# Reshaping a minibinder for a HIRAN domain protein

The surface this binder covers, on a HIRAN domain-containing protein from Pelagibacterium luteolum, is a helix lying beside a set of strands. Leucines, methionines and a tryptophan make much of it greasy, while histidines and a glutamine offer polar partners. The 73-residue minibinder meets it with two helices.

Target sequence: MAFAAGGAAPAFASTVRSARSWEMATYVCNTDNCALPPVAGANLTLSPDPSRAYDTQSVLLEHNGQKLGYLPRHIGHLVSGMLSLGIPIEAQVRRVRTAPRLKIDIALKASA

Starting binder: DDEDFDEDYGPYAMVPVEAASPLKEELFEIFMELAEAESAFEESPDDPDPREKFLKVQKKLDKKLNKLMKKLQ

All structures and changes in binding here come from computation, not experiment. Each candidate makes one or more swaps in the baseline, the best binder so far.

## F31L + L34M + A35F

On the binder's first helix, F31 nestles among the target's W22, M24, L78, M82, L108 and A110, while L34 and A35 touch target M24. With these swaps, the predicted hold loosens. No reliable bound arrangement emerges, so contacts cannot say why.

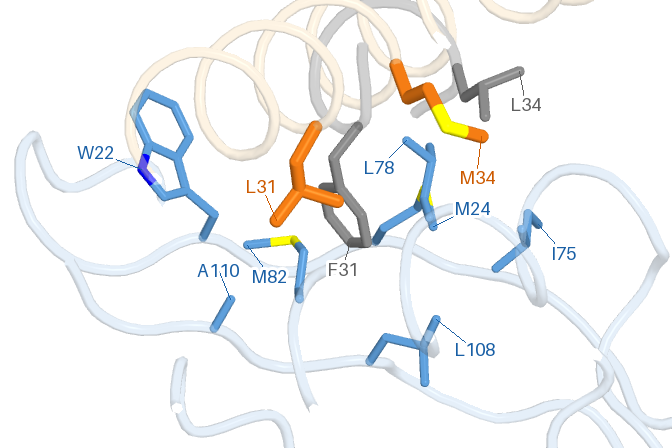
F31L + L34M near target W22, M24 and M82, with old side chains gray, new ones orange and target residues blue. Each close-up shows one of several predicted models, with close polar atoms joined by dashes; the text goes by what most predictions agree on, which may be fewer bonds.

## L65M

On the binder's second helix, L65 rests against target H77. Bearing L65M, the binder is predicted to bind about as strongly, so the baseline stays. The binder shifts and its E25 loses a salt bridge to target R20, but methionine still meets H77, apparently doing leucine's job.

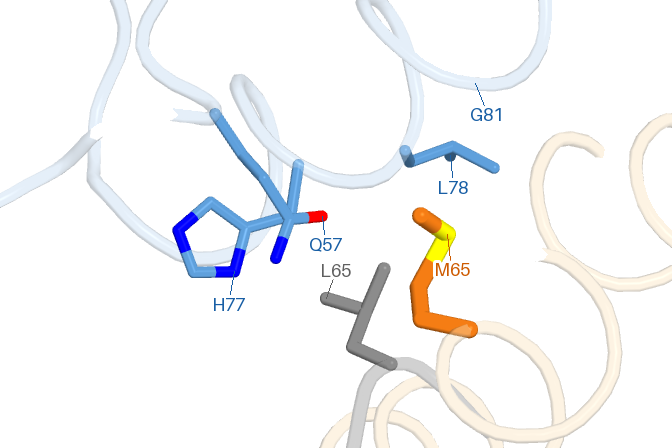
L65M beside target H77 and L78.

## K24Y

Binder K24, on the first helix, touches target L85 and I87 and hydrogen-bonds to the L85 backbone. Following K24Y, the modelled complex is less stable. Its geometry is uncertain, though a rigid ring may fit poorly where flexible lysine lies.

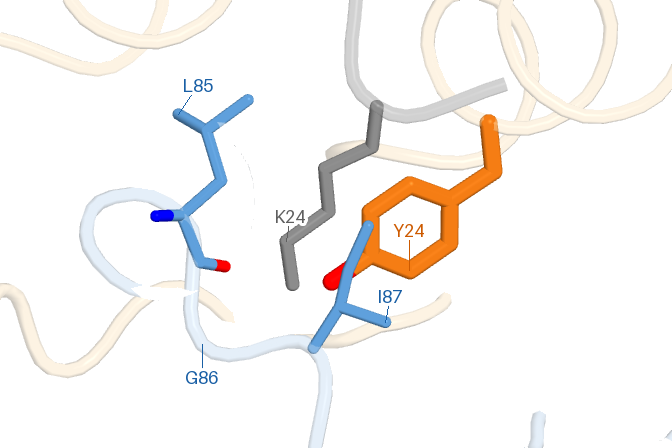
K24Y overlaid on the earlier pose, near target L85, G86 and I87.

## L27Y + Q58Y + M69R

The binder's first-helix L27 lies against target L78, G81, M82 and L85. On its second helix, Q58 hydrogen-bonds to target H74, and M69 has no lasting contact. With these swaps, the computed hold tightens, making this the baseline.

Both tyrosines keep their predecessors' packing partners, though the bond to H74 goes, and R69 hydrogen-bonds to target Q57. Broader rings and arginine's polar tip could each help.

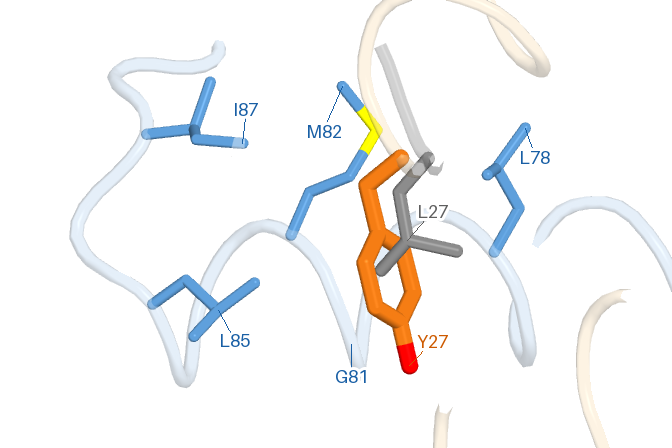
L27Y against target L78, G81, M82 and L85.

## L65V

Binder L65 now touches target H77 and L78. Bearing L65V, the binder is predicted to bind far more strongly, and becomes the baseline.

Valine keeps both contacts, while binder Y58 reaches target I75 and binder D62 hydrogen-bonds to H77. A shorter side chain probably lets the second helix settle in a way that leucine and methionine do not.

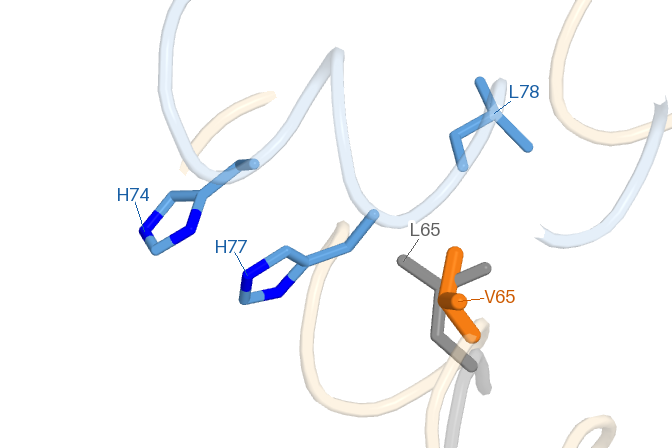
L65V beside target H74, H77 and L78.

## L61N

A turn away, binder L61 sits against target H74, I75 and L78. Following L61N, the complex is predicted to be less stable. Asparagine makes no lasting contact and the binder shifts, suggesting that a small polar amide cannot replace leucine's hydrophobic packing.

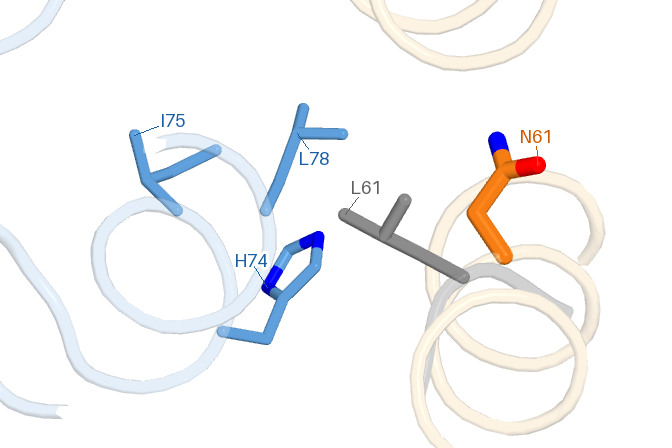
L61N near target H74, I75 and L78.

## F28M + E38N + S39Q

Along the binder's first helix, F28 touches target R20, W22, A110 and S111, E38 touches target A25, and S39 has no regular partner. With these swaps, the modelled hold tightens, and all three join the baseline.

M28 fits among target W22, I87, A110 and A112, and N38 hydrogen-bonds to the A25 backbone, while Q39 stays free. Flexible packing or the new bond may outweigh losing the salt bridge from binder E25 to R20.

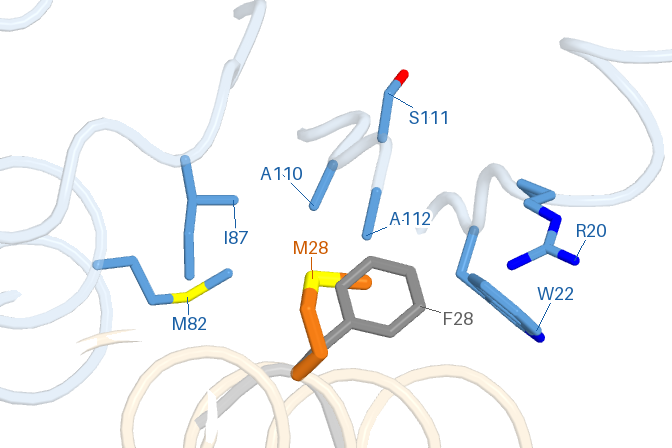
F28M among target W22, I87, A110 and A112.

## R69H

The binder's second-helix R69 hydrogen-bonds to target Q57. Bearing R69H, the binder has roughly unchanged predicted strength, so arginine stays. Histidine keeps that bond and adds one to the target's H77 backbone, so either polar residue seems to serve.

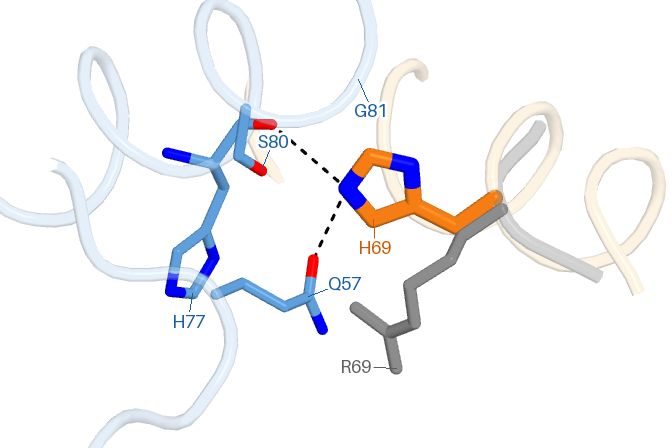
R69H beside target Q57 and H77.

## Y27I

Binder Y27 covers L78, G81, M82 and L85 on the target helix. Following Y27I, the computed complex is far less stable. The binder shifts, and isoleucine touches only target M82 and I87. Glycine leaves a hollow on a helix, which tyrosine or leucine may fill better than isoleucine, branched close to its backbone.

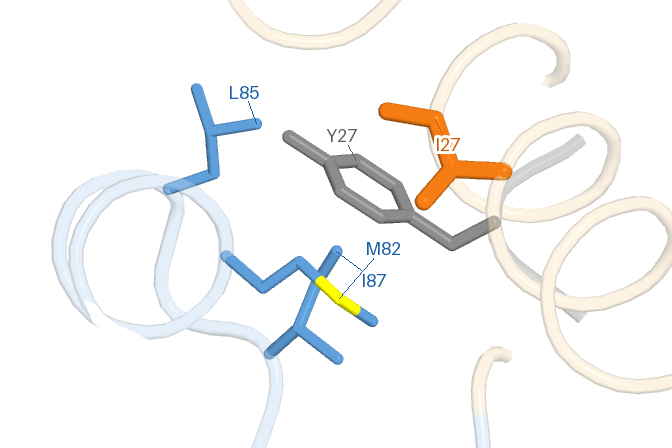
Y27I near target M82, L85 and I87, with the old binder overlaid on the new pose.

## L34A + A35Y + E42Q

On the binder's first helix, L34 touches target M24, A35 grazes target W22, E23 and M24, and E42 brushes target A25 and R94. With these swaps, the predicted hold loosens sharply. The binder cannot be placed reliably; lost packing at 34 and crowding at 35 are both plausible causes.

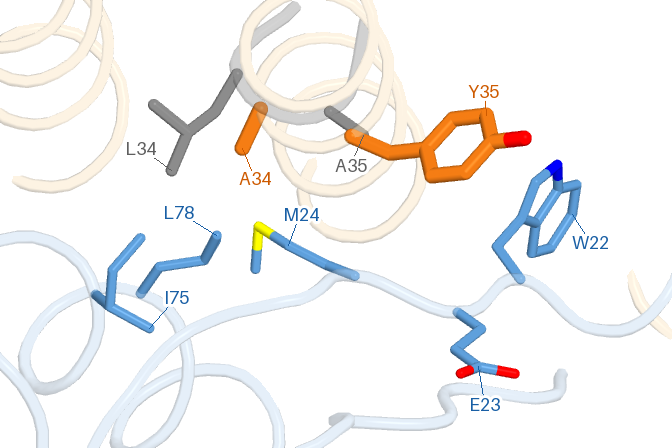
L34A + A35Y near target W22, M24 and L78.

## F31V + E36M + L72F

Binder F31 bridges the target's strands and helix, E36 skims target W22, and second-helix L72 touches target L85. Bearing these swaps, the binder is expected to bind far less strongly. No dependable structure results. Valine is probably too short to span F31's site, though the other swaps may contribute.

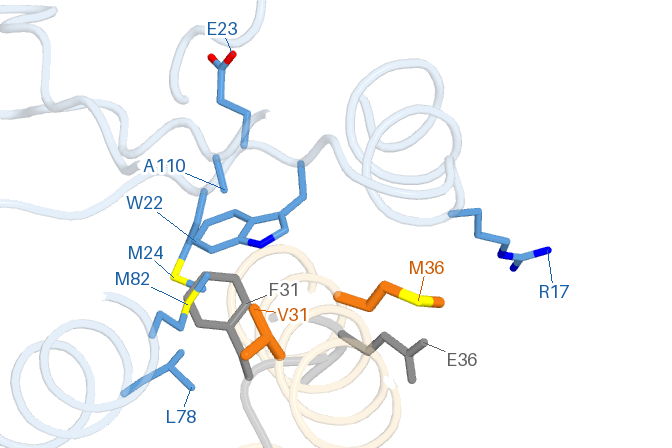
F31V + E36M near target W22, M24, L78 and M82.

## Y27Q + E42D + L72F

Binder Y27 and L72 both lean on the target helix, while E42 grazes target A25 and R94. Following these swaps, the modelled complex is far less stable. Its contacts are unresolved, but trading a ring for a polar amide may leave greasy surface poorly covered.

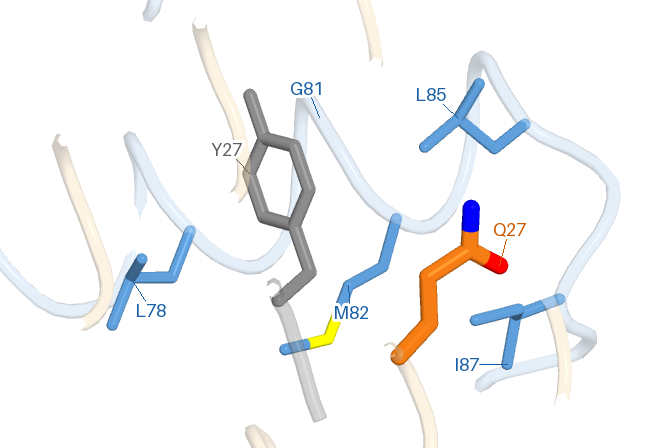
Y27Q near target G81, M82 and L85.

## A35M + Y58F + D62M

Binder A35 skims target W22, E23 and M24. Binder Y58 touches target H74 and I75, and D62 touches H74 and hydrogen-bonds to target H77. With these swaps, the computed hold loosens greatly.

M35 packs more fully, but F58 loses I75, M62 lacks the hydrogen bond, and binder L61 leaves H74. The second helix may be unseated by its own swaps or by bulk at 35.

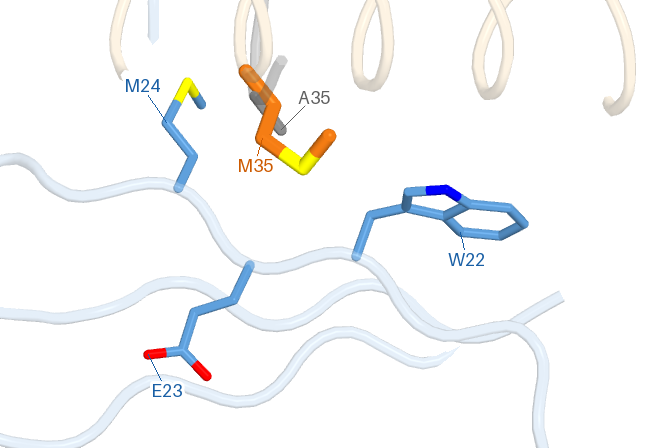
A35M against target W22, E23 and M24.

## S21R + E36D

Binder S21 sits in a loop without lasting target contact, and first-helix E36 only brushes target W22. Bearing these swaps, the binder is predicted to bind more strongly, and both enter the baseline.

R21 stays free, while D36 hydrogen-bonds to W22 and binder D62 to target H74. The shorter acid may line up better with tryptophan's ring NH, though neither swap is tested alone.

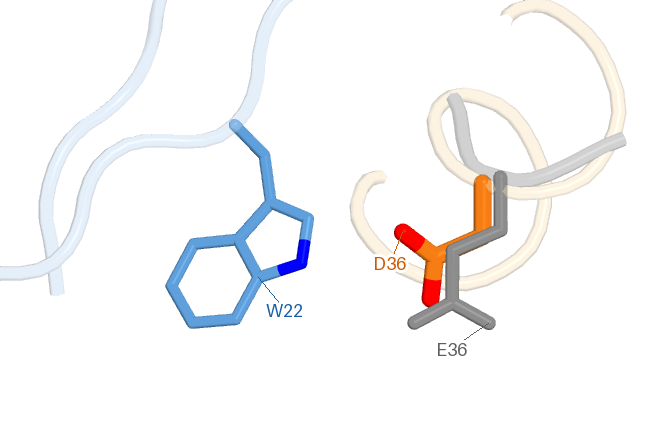
E36D beside target W22.

## V17G + A20H + S44N

These binder loop residues have no persistent target partners. Following the swaps, the predicted complex is about equally stable, and the baseline stands. The replacements also stay unengaged, which likely explains it.

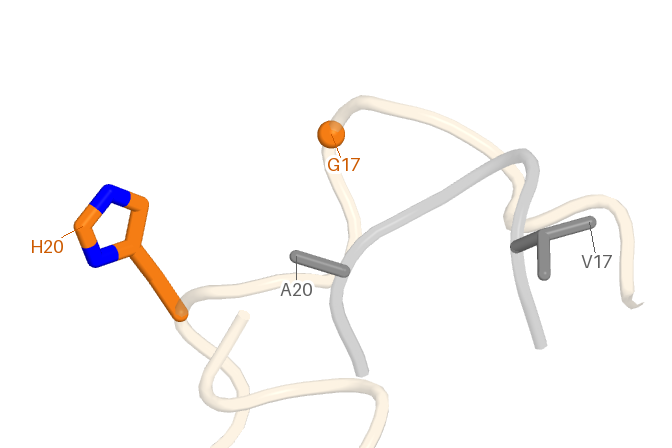
V17G + A20H, with the old binder overlaid on the new pose and no target residue close enough to show.

## E3P + L23K + K70R

The binder's loop E3 and second-helix K70 make no regular contact, and first-helix L23 grazes target L85. With these swaps, the modelled hold loosens. K23 now rests on L85, but binder D36 loses its bond to target W22, and binder M28 leaves target I87. Those losses may outweigh the gain.

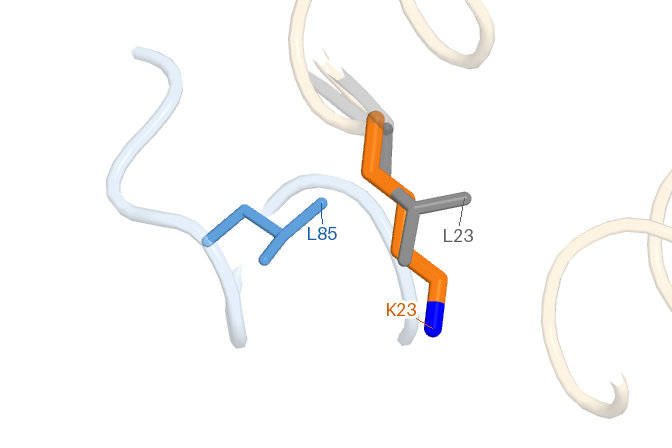
L23K beside target L85.

## A20H + K53N + D62A

The binder's loop A20 and second-helix K53 lack target partners, while D62 hydrogen-bonds to target H74. Bearing these swaps, the binder is predicted to bind about as strongly, leaving the baseline in place. Alanine still touches H74, so the bond appears dispensable.

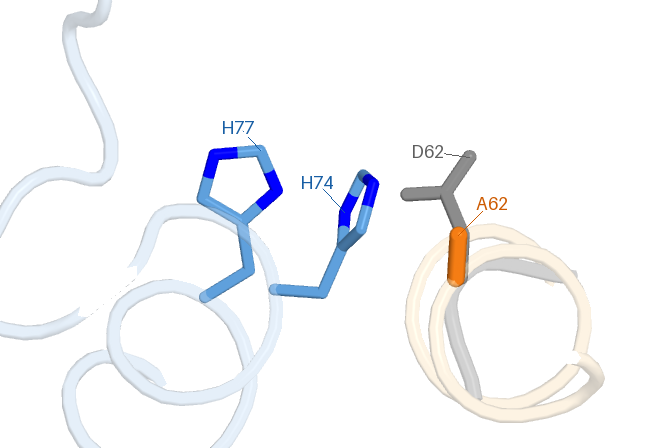
D62A near target H74 and H77.

## The final design and what the target favors

The best design carries S21R + L27Y + F28M + E36D + E38N + S39Q + Q58Y + L65V + M69R. It is predicted to bind far better than the start, through a confidently modelled interface.

Final sequence: DDEDFDEDYGPYAMVPVEAARPLKEEYMEIFMELADANQAFEESPDDPDPREKFLKVYKKLDKKVNKLRKKLQ

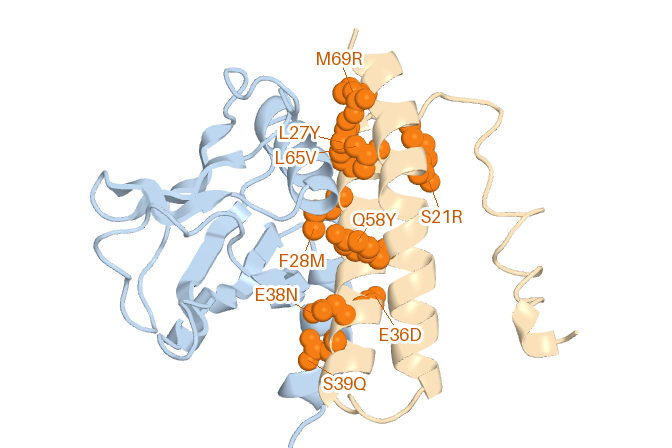
The final complex, with the target pale blue, the binder pale orange and side chains changed from the start as orange spheres.

The predictions favor a hydrophobic center: binder F31 spanning the target's strands and helix, Y27 over target G81, and L61 against target I75 and L78. Binder M28 and L34 extend this packing, and at 65, compact valine does better than leucine or methionine.

Around that center, the favored designs place hydrogen-bonding side chains: binder D36 at target W22, N38 at the target's A25 backbone, and arginine or histidine at 69 facing target Q57. These bonds arrive in grouped swaps, so their separate worth is unknown.

The predictions argue against isoleucine at binder position 27, asparagine at 61 and tyrosine at 24. Shrinking F31 or enlarging A35 also looks risky: every candidate that does so fares worse, though always alongside other swaps.